Side-chain changes in a minibinder against a phosphoglycerate mutase

A protein surface that mixes exposed hydrophobic groups with charged ones poses a double problem: a binder must cover the former without stripping water from the latter and leaving them unpaired. The site examined here, on 2,3-bisphosphoglycerate-dependent phosphoglycerate mutase 2 from Gloeobacter violaceus, spreads such a mixture across helices, a strand and loops.

Target sequence: MALLVMVRHGQSIWNLENRFTGWTDVPLTEKGRAEARACGELIYCVPFAVAFTSKLTRAQDTLRLILEAADQPDVPVIEDQALNERHYGELQGLNKAETAAKYGEETVRQWRRSLEGRPPGGESLKDTALRSLRYFYEKIVPELEAGKNVLVSAHGNTIRAILMELDHLSPEQVEKVEIEYCVPVAFEHQADGTFSQVLMPRCDIIRPPQPPARSIARL

Starting 64-residue minibinder: MPFIYEIPGLTEEEFVEVFMVQNPRLVERFKRRFGVNLEEFLEIVKPFLRSQYRLYLKLQAQRQ

In silico complex, binder last:
């Protein structure tokens, strides 16, 4: 079995300003950096063999800070545009409230919420999900199948797409999932190829010592 | 001590208490790295703990 740990990047400057960011390369705030370091402390006992991230610096910097805080700076990092946030096209850089005022709340709601609604020059949620899931199955899952623990630093819509797939969530259910900055989400990859969401591994052992070889353990 | 997901009926406050008891080195590591007391630690990890509690509730529902 191997662990998949996914983390949304820390707060960026445009998150603080309530702007659509998408593929615009905006840096983390100092709060965002602190969030990343705290995440590294929360997961430090998980030995990662490989990490994946997007081509956007906010996700890359979050990953670097996590790995530094977890005392694992030498974990190989693979960057790919397939893990980038949803491209918001012409909305990128616009304040979310002002965009609703300009285009209408229902139009913006459809772009933000509907699976197929597409901002001008941008991606739908479906477009983002398809490229993210293709990359996930083609590049990330093989590492898990090899028994390697994987860390992913990515974005809200990218992580939602993977969560929806792994937890078999309906579109309505996934809309209600909040992807907090730098809050790790963990899945166990089972020998049969299934995924089970798990509470984060405890770094300290509070329960009795590990049972002797499997023969009599009952959970 | 049982795994936290095996303890039925925890409120969020009780879940946090069990998490703290089961993860004393994590708490100590935070205090050292960030120079924080327990109250400050809990505020920093609050979104994480809330996420873990939501998952705990989901896992409890699946055990029925």
């Amino acid at each position: 079995m191997a662990l998949l740990v996914m983390v949304r990047h820390g707060q960026s400057i445009w998150n603080l300003e309530n702007r659509f960011t998408g593929w615009t390369d905006v840096p983390l705030t100092e709060k965002g950096r602190a969030e990343a370091r705290a995440c590294g402390e929360l997961i430090y006992c998980v030995p990662f063999a490989v990490a994946f991230t997007s081509k956007l610096t906010r996700a890359q910097d979050t990953l670097r800070l996590i790995l530094e805080a977890a005392d694992q700076p030498d974990v190989p990092v693979i960057e790919d545009q397939a893990l980038n946030e949803r491209h918001y096209g012409e909305l990128q850089g616009l304040n979310k409230a002002e965009t609703a005022a300009k285009y209408g709340e229902e139009t913006v709601r459809q772009w933000r919420r509907s699976l197929e609604g597409r901002p001008p020059g941008g991606e739908s949620l479906k477009d983002t999900a398809l490229r993210s899931l293709r990359y996930f199955y083609e590049k990330i899952v093989p590492e898990l199948e090899a028994g390697k623990n994987v860390l992913v630093s990515a974005h809200g819509n990218t992580i939602r797409a993977i969560l929806m797939e792994l937890d078999h969530l309906s579109p309505e259910q996934v809309e209600k999932v909040e992807i907090e900055y730098c809050v790790p989400v963990a899945f166990e990859h089972q020998a049969d190829g299934t995924f089970s969401q798990v509470l984060m591994p405890r770094c300290d052992i509070i329960r009795p010592p590990q049972p002797p070889a499997r023969s009599i353990a009952r959970l | 001590m049982p795994f936290i997901y095996e303890i039925p009926g925890l409120t969020e406050e009780e879940f946090v208490e069990v998490f703290m008891v089961q993860n004393p080195r994590l708490v100590e590591r935070f205090k050292r790295r960030f120079g924080v007391n327990l109250e400050e630690f809990l505020e920093i990890v609050k979104p994480f703990l809330r996420s873990q509690y939501r998952l705990y509730l989901k896992l409890q529902a699946q055990r029925q």

All structures and effects were computed, and none was measured in a laboratory. Each round applied several mutations to the working design, the best-ranked binder up to that point, and was compared with it.

Round 1 changed Asn23 to Glu, Pro24 to Gly, Leu26 to Asn and Arg33 to His, and the variant ranked lower. Binder Leu26 had rested against target Glu41 and Leu42, while Arg33 had formed a salt bridge with that glutamate. The binder now adopted a different pose, with Asn26 and His33 both against target Ile206. Losing a hydrophobic side chain and a positive charge together may have dislodged the second helix.

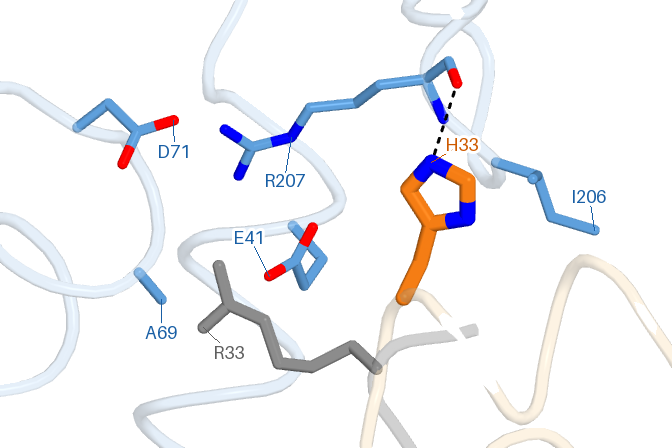
Binder Arg33 (gray, old) to His (orange, new), with target residues including Glu41, Ile206 and Arg207 in blue. Only one of the repeated predictions is pictured each time, with dashes for its possible hydrogen bonds; a bond that most other predictions lack is treated as absent in the text.

In round 2, Tyr5 to Thr and Met20 to Gln were predicted to be neutral, and the starting design was retained. Threonine reached target Leu199 as tyrosine had, suggesting that the aromatic ring was dispensable. Binder position 20 made no lasting contact in either form.

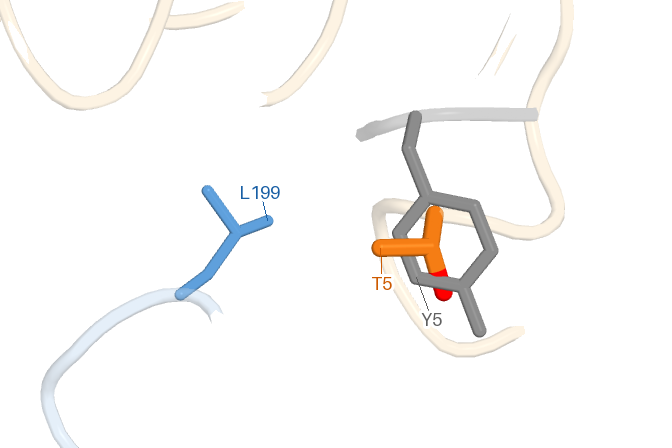
Binder Tyr5 to Thr, with target Leu199.

Round 3 combined Pro2 to Lys, Tyr5 to Thr, Met20 to Gln and Phe34 to Ala, and ranked higher. All four entered the working design. Binder Phe34 had lain against target Arg37, Ala38 and Glu41; alanine gave up those contacts, and the pose shifted. Comparison with round 2 pointed to position 2 or 34. Since position 2 had no steady contact, removing the ring may have let the second helix settle better, although this was not isolated.

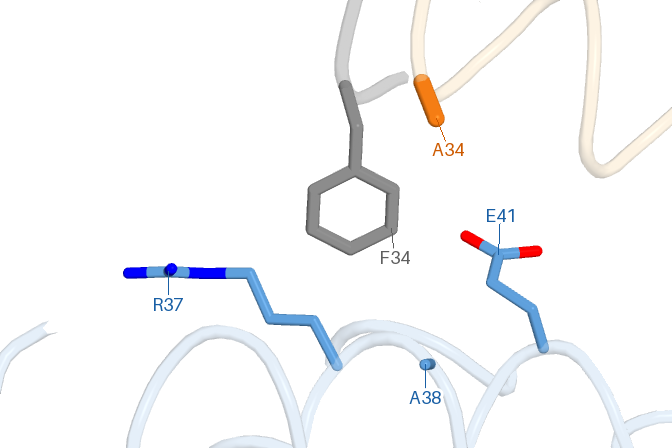
Binder Phe34 to Ala, with target Arg37, Ala38 and Glu41.

Gln22 to Asn, Arg29 to Ala, Pro47 to Lys and Gln52 to Val, in round 4, were computed to be highly unfavorable. No reliable pose emerged, so only the former contacts could be interpreted. Binder Arg29 had paired with target Glu41 and Asp71, and binder Gln52 had hydrogen-bonded to the backbone of target Met200. Alanine and valine side chains can do neither. Positions 22 and 47 had only grazed the target.

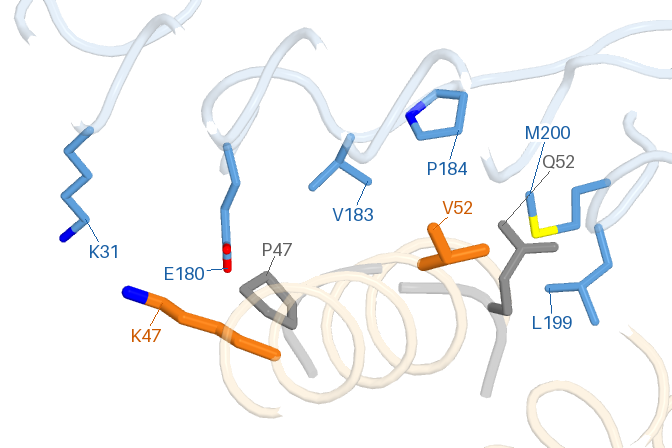
Binder Gln52 to Val and Pro47 to Lys, with target residues including Glu180, Val183, Leu199 and Met200.

Round 5 introduced Ile7 to Phe, Val16 to Ile and Val21 to Glu, which together were predicted to be deleterious. Binder Phe7 met target Pro209 and Pro211, Glu21 hydrogen-bonded to the target backbone at Gln210, and position 16 stayed out of contact. However, binder Gln52 lost its hydrogen bond to target Met200. The gains along the target's proline-rich tail perhaps failed to offset that loss.

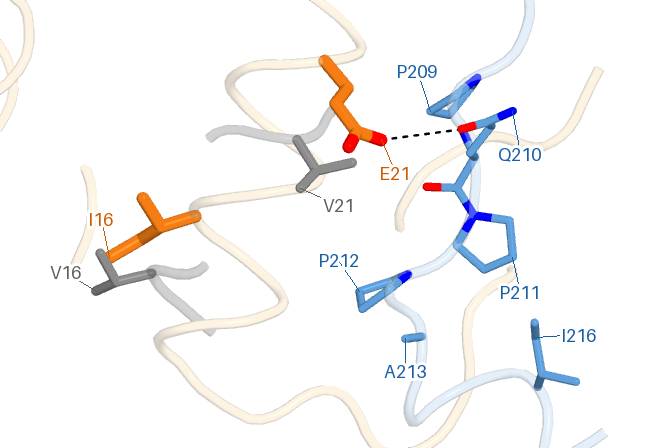
Binder Val21 to Glu and Val16 to Ile, with target residues including Pro209, Gln210 and Pro211.

With Leu26 to Phe, Phe30 to Asp, Gln52 to Tyr and Leu55 to Asn, round 6 ranked far lower. The binder could not be placed with confidence. Its Phe30 had covered target Ala38 and Glu41, where aspartate would probably meet charge repulsion. Its Leu55 had lain along target Gln197, Val198 and Leu199, a largely nonpolar stretch less suited to asparagine. All four positions had been in the interface, so no single cause could be assigned.

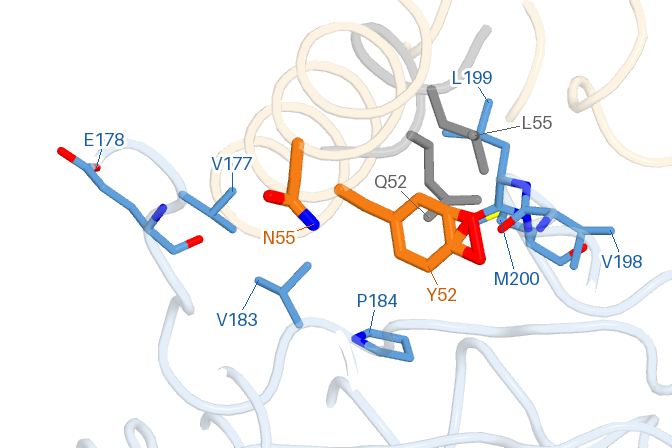
Binder Gln52 to Tyr and Leu55 to Asn, with target residues including Val198, Leu199 and Met200.

Round 7 made the mutations Leu10 to Phe, Asn23 to Tyr, Arg29 to Gly and Arg33 to Tyr, a set predicted to destabilize the complex greatly. Both binder arginines had formed salt bridges with target Glu41 and Asp71. In the shifted pose, Gly29 hardly reached the target, and Tyr33 leaned on target Arg37, Ala69 and Pro212. Lost charge pairing was a likely cause, and glycine may also have loosened the helix.

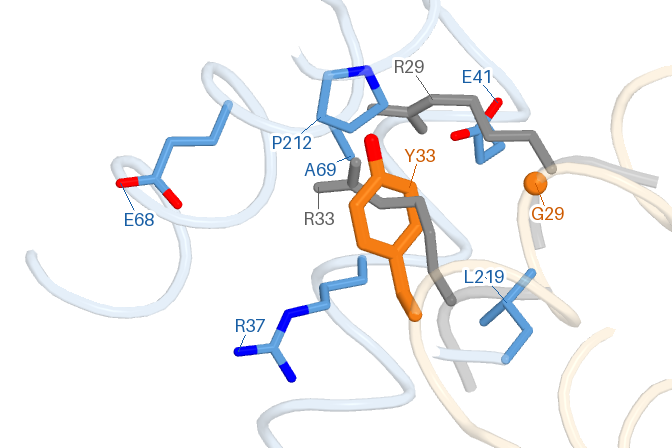
Binder Arg33 to Tyr and Arg29 to Gly, with the old binder overlaid on the new pose and target residues including Arg37, Glu41 and Ala69.

In round 8, Leu26 to Tyr, Leu42 to Glu and Leu59 to Tyr were computed to be strongly unfavorable. Binder Tyr26 kept most of leucine's neighbors and hydrogen-bonded to the target backbone at Leu42 and Pro201. Binder Glu42 paired with target Arg218, and Tyr59 bonded to the target backbone at Gln197. These gains did not explain the result, although the pose moved and binder Gln52 lost its packing against target Met200.

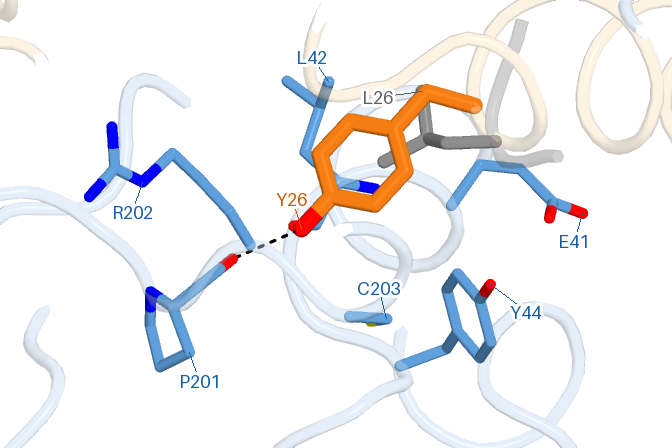
Binder Leu26 to Tyr, with target residues including Leu42, Tyr44, Pro201 and Cys203.

Round 9, with Val45 to Ala and Leu49 to Phe, ranked slightly higher and became the working design. Alanine preserved valine's contact with target Leu42, position 49 had no steady target contact, and binder Gln22 newly met target Arg202. Shrinking one side chain while enlarging another a helical turn away may have adjusted the binder's own packing.

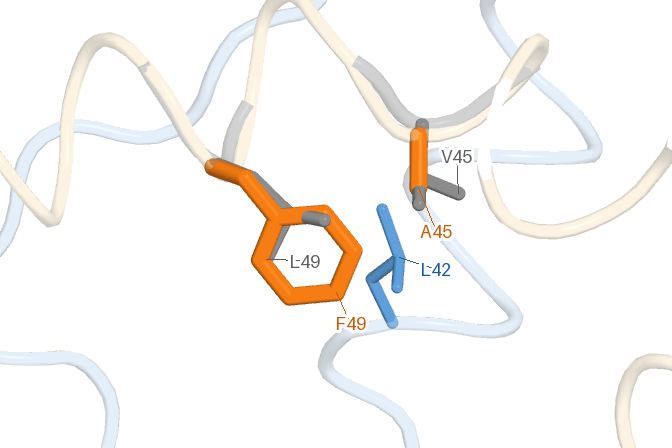
Binder Val45 to Ala and Leu49 to Phe, with target Leu42.

Phe19 to Trp, Arg54 to Gln and Gln62 to Arg left the ranking essentially unchanged in round 10 and were not kept. Binder Trp19 brushed target Leu42, position 54 lost a marginal contact with target Glu180, and position 62 remained outside the interface. Such peripheral changes were consistent with the neutral prediction.

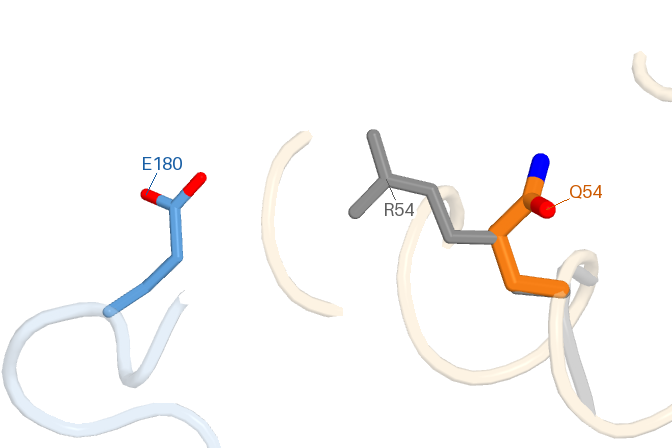
Binder Arg54 to Gln, with target Glu180.

Round 11 changed Asn23 to Tyr, Phe48 to Trp and Leu55 to Gln, and was predicted to be severely deleterious. Binder Trp48 retained the contacts with target Leu42, Pro184 and Met200 and added Val183, but nearby binder Ala45 lost touch with target Leu42, possibly through crowding. Binder Gln55 gained a backbone hydrogen bond to target Gln197 but gave up leucine's contact with Val198. At binder position 23, the hydrogen bond moved from target Cys203 to Pro201. Any of the three could have been responsible.

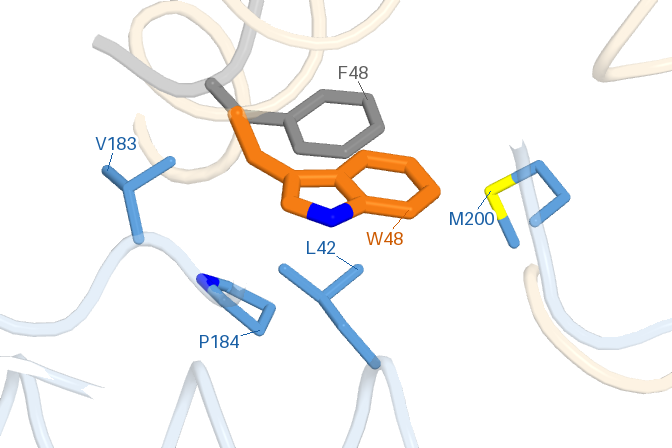
Binder Phe48 to Trp, with target Leu42, Val183, Pro184 and Met200.

The round 12 variant, carrying Gln20 to Lys, Ala34 to Phe and Arg54 to Gln, ranked lower. The restored phenylalanine again met target Arg37, Ala38 and Glu41, while binder Phe15, Gln22 and Ala45 each lost a contact. Position 20 lay outside the interface, and Gln54 had been part of a neutral set. Together with round 3, this suggested that a ring at position 34 cost more elsewhere than it gained locally.

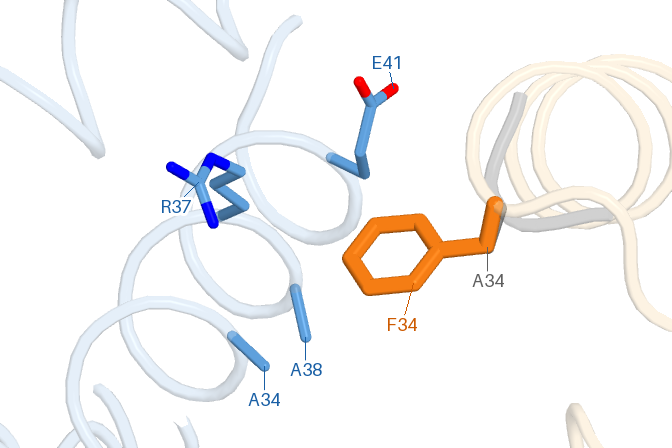
Binder Ala34 to Phe, with the target's own Ala34, Arg37, Ala38 and Glu41.

In round 13, Phe3 to Pro, Phe19 to Trp and Gln62 to Arg were predicted to be slightly beneficial and were carried forward. Proline removed faint contacts with target Arg202 and Ile205, and binder Trp19 again only skimmed target Leu42. Relative to round 10, the difference lay in adding Pro3 or retaining Arg54. The contacts offered no clear explanation.

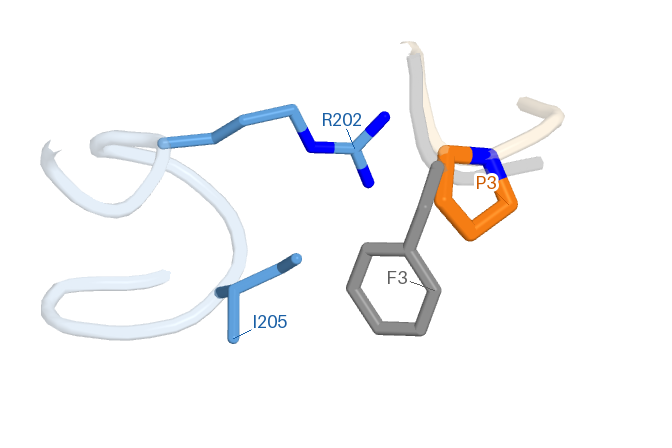
Binder Phe3 to Pro, with target Arg202 and Ile205.

Round 14 combined Ile4 to Asn, Leu26 to Tyr, Phe48 to Pro and Gln52 to Tyr, and ranked far lower. The binder's placement became uncertain. Proline removed the ring that had covered target Leu42, Pro184 and Met200 and, lacking a backbone amide hydrogen, probably distorted the third helix. The two tyrosines also added bulk at positions already in contact with the target.

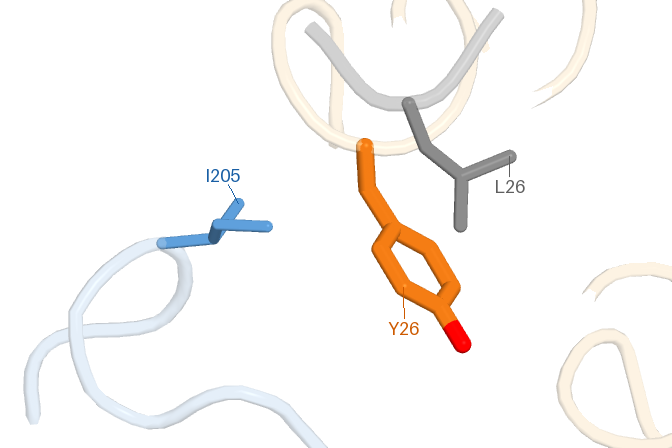
Binder Leu26 to Tyr, with the old binder overlaid on the new pose and target Ile205.

Gln22 to Asp, Arg29 to Lys, Arg33 to Asn and Leu55 to Phe, in round 15, were predicted to destabilize the complex severely. Binder Lys29 kept the salt bridge to target Glu41 but not to Asp71, Asn33 made no steady contact, and the pose shifted. Binder Asp22 gained a salt bridge with target Arg202, and Phe55 kept leucine's partners. The arginine replacements were therefore the likeliest cause, since a guanidinium group can engage several acceptors more readily than lysine's amine.

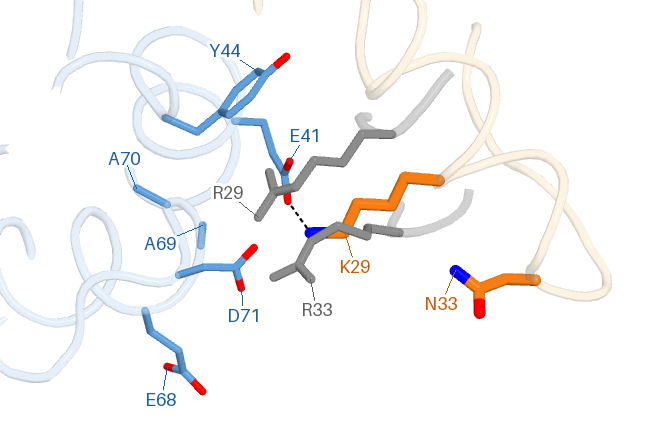
Binder Arg29 to Lys and Arg33 to Asn, with target residues including Glu41, Tyr44, Ala69 and Asp71.

The best design overall came from round 13 and carried the mutations of rounds 3, 9 and 13. It ranked far higher than the start, with a confidently predicted interface.

Final sequence: MKPITEIPGLTEEEFVEVWQVQNPRLVERFKRRAGVNLEEFLEIAKPFFRSQYRLYLKLQARRQ

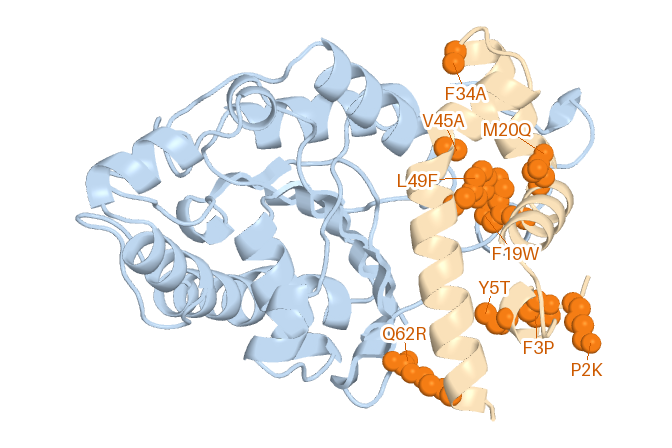
The final complex, with the target pale blue, the binder pale orange and side chains that differ from the start as orange spheres.

The predictions favored a binder with arginines at positions 29 and 33, each pairing with target Glu41 and Asp71 and bonding to the backbone of Ala69. They favored hydrophobic binder residues Leu26, Phe30 and Phe48 around target Leu42, and Leu55 along target Gln197 to Leu199. The amides of binder Gln52 and Asn23 suited the target backbone at Met200 and Cys203, respectively. Binder Arg50 and Arg54 also paired with target Glu180 in the final model, though their value was not established.

Because mutations came in groups, these assignments remained inferences. The predictions favored a small residue at binder position 34, and disfavored sets that replaced Arg29, Arg33 or Gln52, made the hydrophobic contacts polar, or enlarged positions 23, 26 or 48. The designs that ranked higher kept those central residues and adjusted the ones around them.